The target was a replication initiation protein from Enhydrobacter aerosaccus.

Target sequence: MYELNAYCGQQSSIIITKPNTLVEASCNLTMAEYDLITLAINKLYLQKSDSNQVIISVREFATANRVSSTYAYRVLKYCAESLPNKKLAVTLYKDLSAENTDELLVVRPNHSKYKTIATECHWVQNATYVEQTGFITLYFSDLVGHIISNTG

Starting binder: SREELKELFKEAFRELEQVFKHLKESARRRFKDGEERRDVIRVLDRLYEFFRKELEKLEREYLS

The complexes described here were modelled, and every binding outcome is a prediction drawn from them rather than a measurement.

The first variant carried V40Y in the binder's second helix, where valine only grazed target T38. It was predicted to bind worse than the starting design. No reliable pose emerged, so crowding by the larger ring is only a possible explanation.

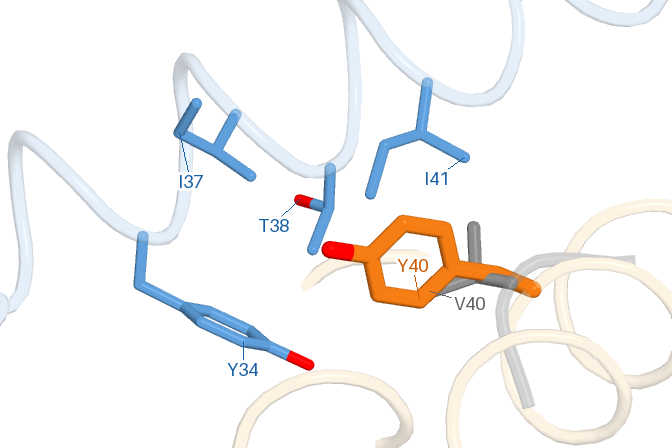
V40Y overlaid on the parent's pose, with the old side chain gray, the new one orange and target Y34, I37, T38 and I41 blue. The close-ups each come from a single predicted structure, whose polar contacts are dashed; the text goes by what most predictions agree on, which may be fewer bonds.

R46F replaced a second-helix arginine that hydrogen-bonded to the backbone of target N150. Predicted affinity was lower. The variant could not be placed with confidence, but phenylalanine's side chain cannot donate that bond, which may have mattered.

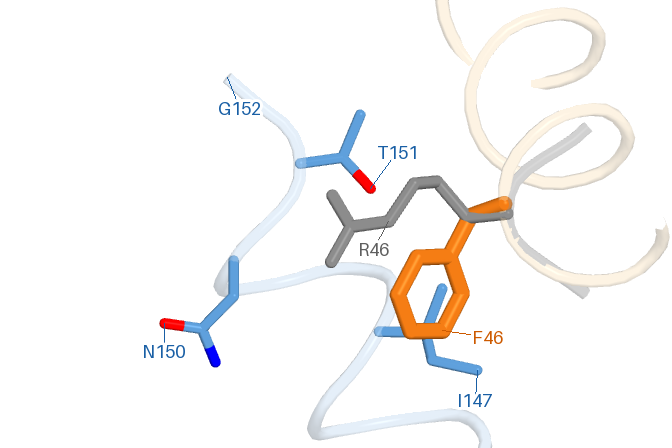
R46F overlaid on the parent's pose, near target I147, N150, T151 and G152.

E15N/D39E/R46Y changed the same arginine, along with first-helix E15, which lay against target I14, and second-helix D39, which lay against target Y45. The modelled interaction got weaker. With no dependable pose, the effect could not be traced to one replacement, and the starting design remained the parent.

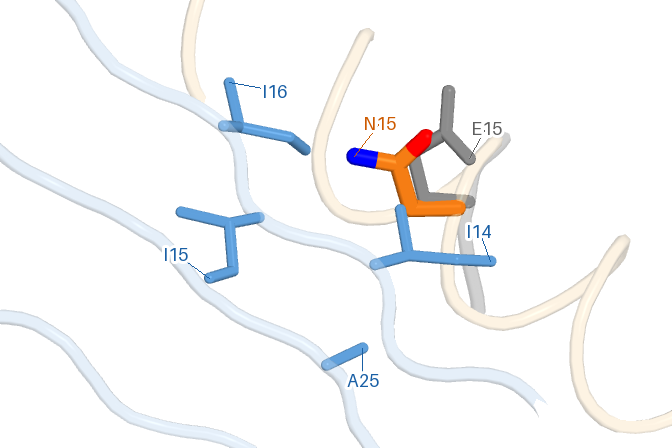
E15N overlaid on the parent's pose, near target I14, I15, I16 and A25.

V19I enlarged a first-helix valine that just reached target C27. This variant was predicted to bind far better and became the parent. Isoleucine nestled against target A25, S26, C27 and L88. Along the helix, binder F9 and A12 gained contacts with target V23 and E24, and binder E15 hydrogen-bonded to the backbone of target A25. The extra carbon probably filled a gap and helped seat the helix.

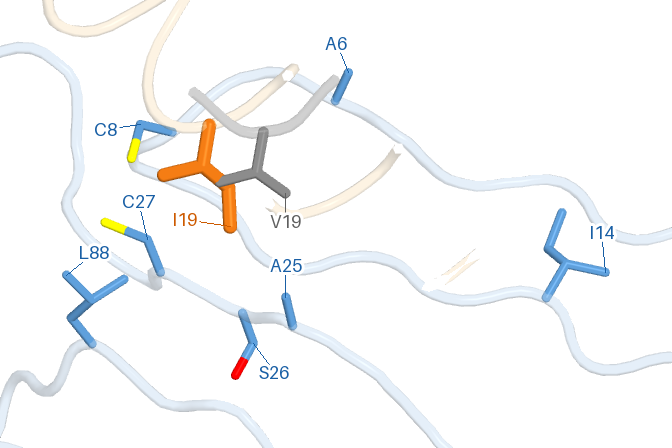
V19I among target residues including A25, S26, C27 and L88.

In the second helix, E36L replaced a glutamate that touched and hydrogen-bonded to target N42. It was predicted to be strongly deleterious. No trustworthy pose was obtained, though leucine would plausibly leave the asparagine's amide without its polar partner.

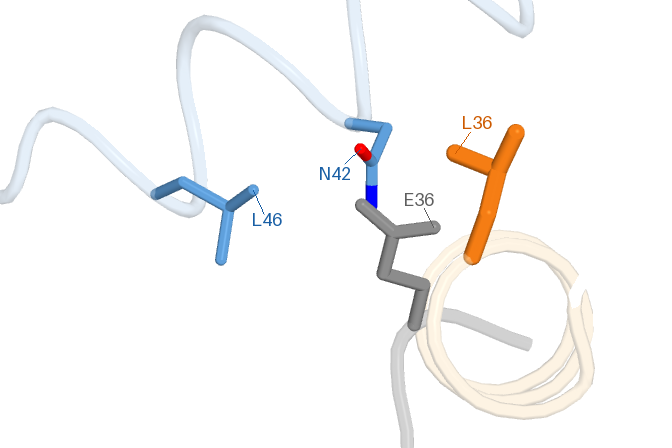
E36L beside target N42 and L46.

S26N altered a first-helix serine in marginal contact with target Y34 and D35. Predicted affinity fell below the parent's. Asparagine merely brushed target M31 and Y34, while binder L47 lost target L88 and binder L58 gained target I117. The larger side chain seemed to shift the packing without finding a firm partner.

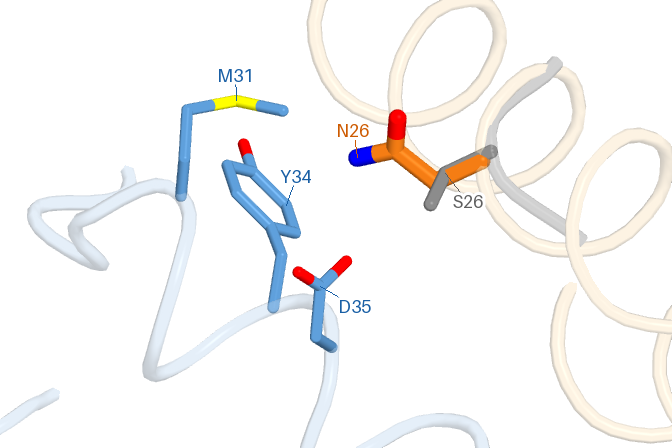
S26N with target M31, Y34 and D35.

L23F put a ring where a first-helix leucine rested on target Y34 and W123. The modelled interaction got stronger, and the replacement was carried forward. Phenylalanine kept both aromatic neighbours and added target L29 and I37, suggesting that it filled this hydrophobic pocket more completely.

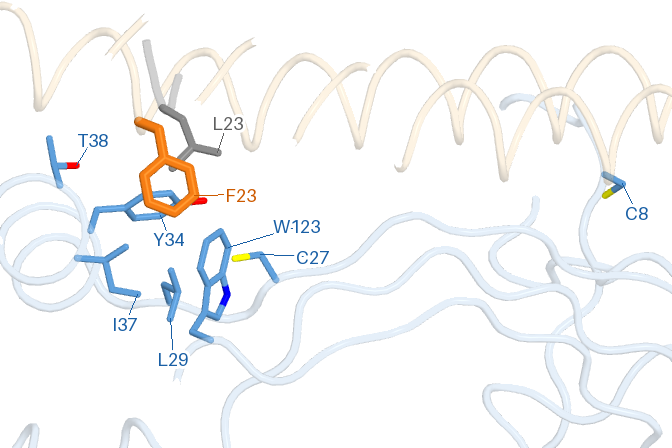
L23F among target residues including L29, Y34, I37 and W123.

I19D exchanged the isoleucine lying against target A25, S26, C27 and L88 for an acid. The variant was predicted to bind far worse. Its pose was uncertain, but burying a charge beside cysteine and leucine would be expected to cost a great deal.

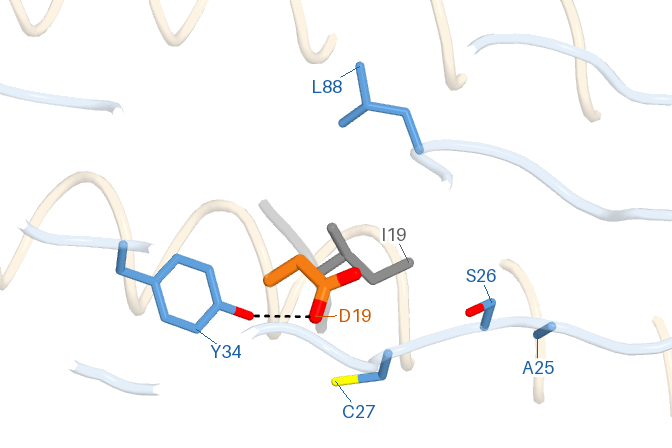
I19D with target A25, S26, C27, Y34 and L88.

L8Q/R30Q/F50Y involved both helices. Binder L8 had touched target P19 and L22, binder R30 had formed a salt bridge with target D35 and a hydrogen bond with N65, and binder F50 had rested on target T119 and L143. Predicted affinity was much higher, and all three replacements entered the parent. Q8 hydrogen-bonded to the backbone of target T21 and V23. Q30 bonded to target N65 and the D35 backbone while lying against L39 and A64, and Y50 retained target L143. Glutamine both donates and accepts hydrogen bonds, which may suit these exposed backbone groups, but no replacement was tested alone.

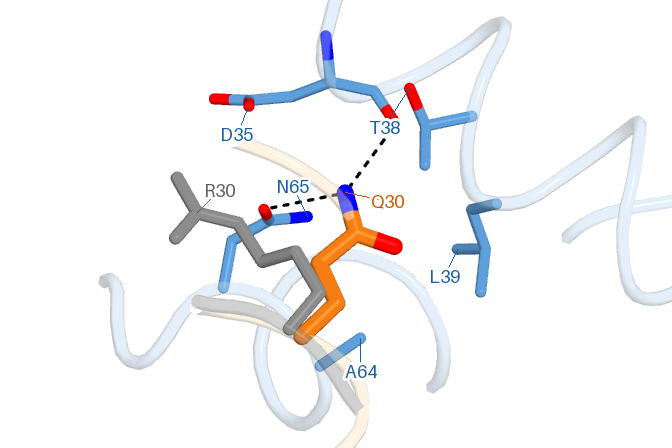
R30Q with target D35, T38, L39, A64 and N65.

E4D/E15R/Q30R lay entirely in the first helix. E4 had skimmed target P19, E15 had bonded to the backbone of target A25, and Q30 had linked target D35 and N65. Together they were predicted to be highly deleterious. D4 had no lasting contact, R15 bonded to the backbone of target C27, and R30 recovered the salt bridge to target D35. Binder L16 also lost target A25. The result fitted a preference for glutamine at position 30, although the other replacements could equally have been responsible.

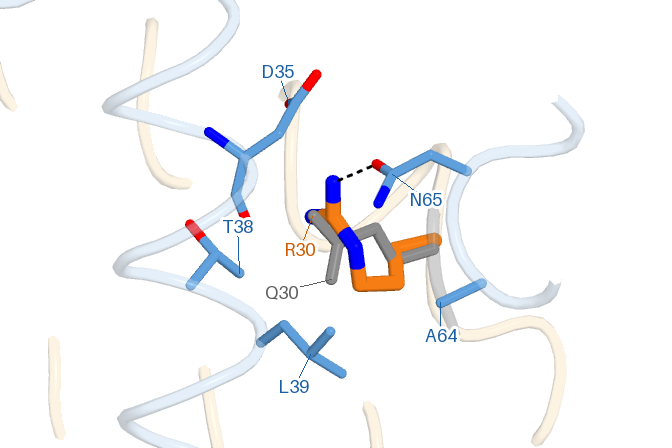
Q30R with target D35, T38, L39, A64 and N65.

F31N/R46S/Y62A shortened three side chains. In the binder's loop, F31 had touched target L39 and N42, while in the second helix R46 had touched target T151, and Y62 target L92 and I117. Predicted affinity was about unchanged, and the parent was kept. N31 made a backbone-to-backbone hydrogen bond with target A64 and met R66, S46 bonded to target T151, and A62 made no steady contact. The new bonds may have offset lost packing, or the original side chains may have contributed little.

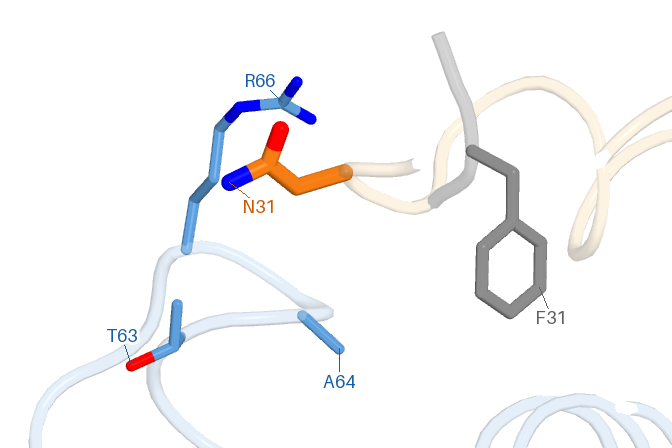
F31N near target T63, A64 and R66, with the parent overlaid on the variant's pose.

F23Y added a hydroxyl to the ring held among target L29, Y34, I37 and W123. The modelled interaction weakened. Tyrosine lost target L29 while keeping the others, and binder F51 lost target V90 and T119. This nonpolar pocket probably accommodated the hydroxyl poorly.

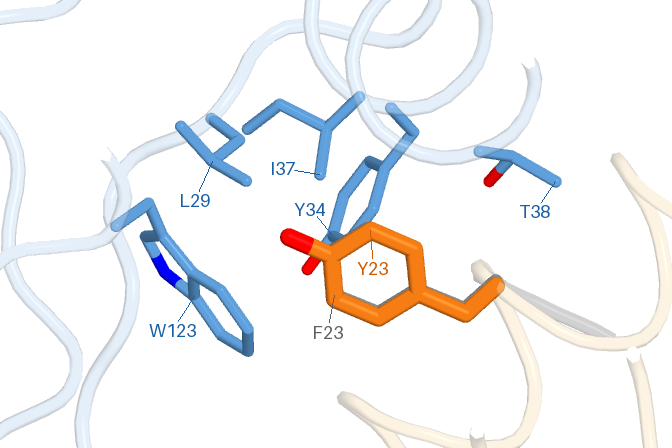
F23Y with target L29, Y34, I37, T38 and W123.

F51V removed a second-helix ring that spanned the target's strand residues L88, V90, T119, E120 and C121. It was predicted to be neutral and was not adopted. Valine retained only target L88, so the contacts did not explain why so little changed.

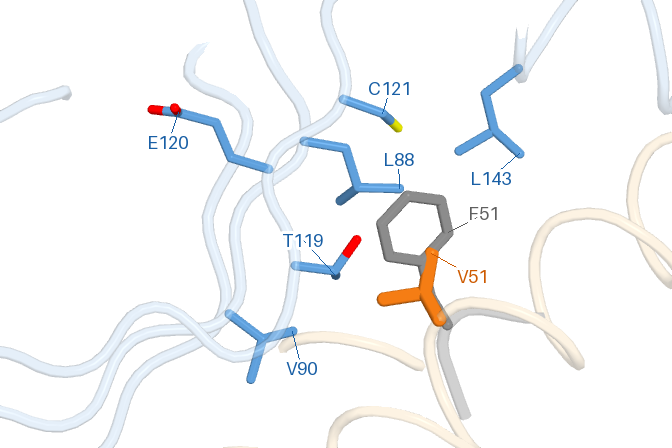
F51V facing target L88, V90, T119, E120, C121 and L143.

S26K/Q30L/F51M changed that ring again, together with binder S26, by now hydrogen-bonded to target D35, and binder Q30, bonded to target D35 and N65. This combination was predicted to bind far worse than the parent. K26 formed a salt bridge with target D35, but binder R29 lost its own. L30 kept similar packing without the hydrogen bonds, and M51 covered much of the ring's former site. Since position 51 had tolerated valine, the disturbed polar network was the likelier cause.

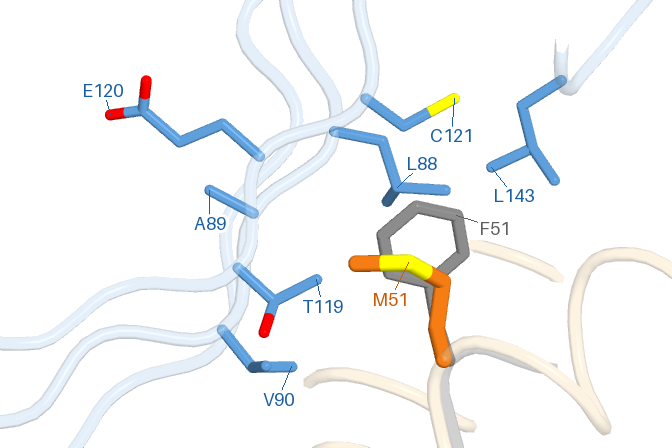
F51M facing target residues including L88, A89, V90 and T119.

In F31V/D39R/L47W, the outgoing loop phenylalanine had contacted target L39 and N42, the aspartate target Y45, and the second-helix leucine target W123, V144 and I147. Predicted affinity dropped sharply. V31 kept only target N42, R39 stayed on target Y45, and W47 added target I41. Binder E36 no longer packed against target N42, nor binder R42 against target T151. The bulky tryptophan may have displaced the helix, but its effect could not be separated from the charge reversal or the loop change.

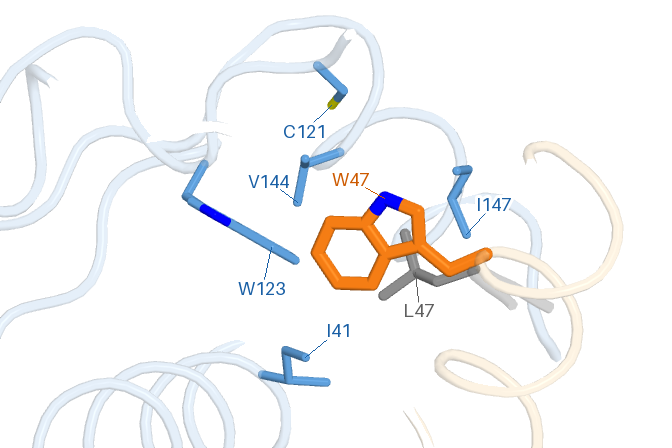
L47W with target I41, C121, W123, V144 and I147.

F51H offered a smaller, polar ring in place of the phenylalanine on the target's strands around L88 and C121. The modelled interaction was about as strong as before, and the parent stayed. Histidine touched target L88 and C121, while binder E54 lost its hydrogen bond to target T119 and binder L16 gained target L88. As with valine, broad packing here appeared dispensable.

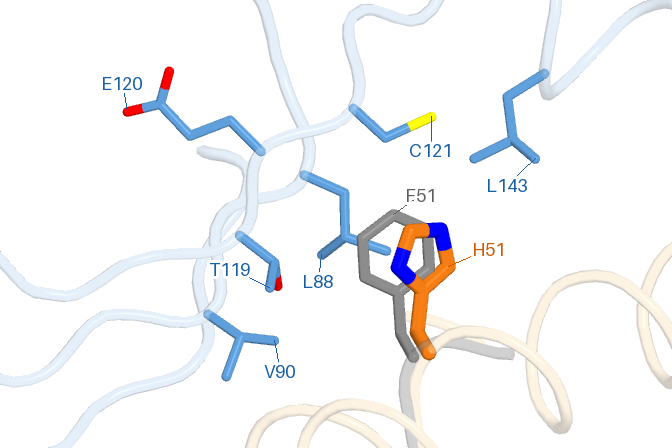
F51H facing target L88, V90, T119, E120, C121 and L143.

R42F replaced a second-helix arginine that leaned on target T151 and hydrogen-bonded to target Y45 and the G152 backbone. The replacement was predicted to be neutral and was not retained. Phenylalanine kept only the T151 contact, and binder Q8 lost its bond to target T21. The arginine's bonds, near the end of the target chain, may have been too exposed to add much.

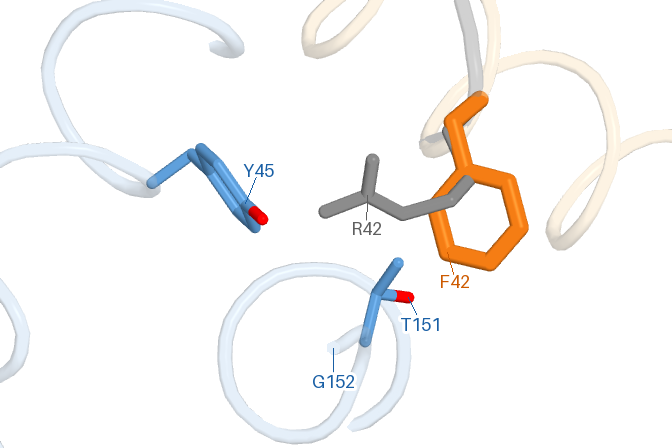
R42F beside target Y45, T151 and G152.

The best design carried L8Q/V19I/L23F/R30Q/F50Y. Its interface was modelled with confidence, and it was predicted to bind far better than the starting binder.

Final binder: SREELKEQFKEAFRELEQIFKHFKESARRQFKDGEERRDVIRVLDRLYEYFRKELEKLEREYLS

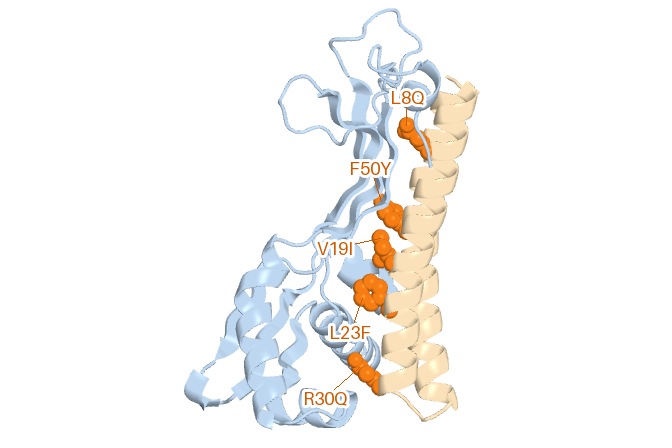
The final complex, with the target pale blue, the binder pale orange and the side chains that differ from the start as orange spheres.

The predictions most clearly favored closely fitting hydrophobic side chains on the binder's first helix: isoleucine at 19 against target C27 and L88, and phenylalanine at 23 among target L29, Y34, I37 and W123. On either side they favored hydrogen bonding, with glutamine at 8 along the target's T21 to V23 strand and glutamine at 30 between target D35 and N65, although these arrived together with tyrosine at 50. On the second helix, they supported keeping glutamate at 36 for target N42 and, less certainly, leucine at 47 against target W123, V144 and I147.

The predictions disfavored an acid at binder position 19, tyrosine at 23 or 40, asparagine at 26, leucine at 36 and aromatic rings at 46. Variants that placed a positive residue at 26 or 30 to pair with target D35 also fared poorly, though each carried other changes. Positions 42 and 51 tolerated their single replacements, and 31, 46 and 62 tolerated smaller side chains as a set, so these appeared to offer the most freedom.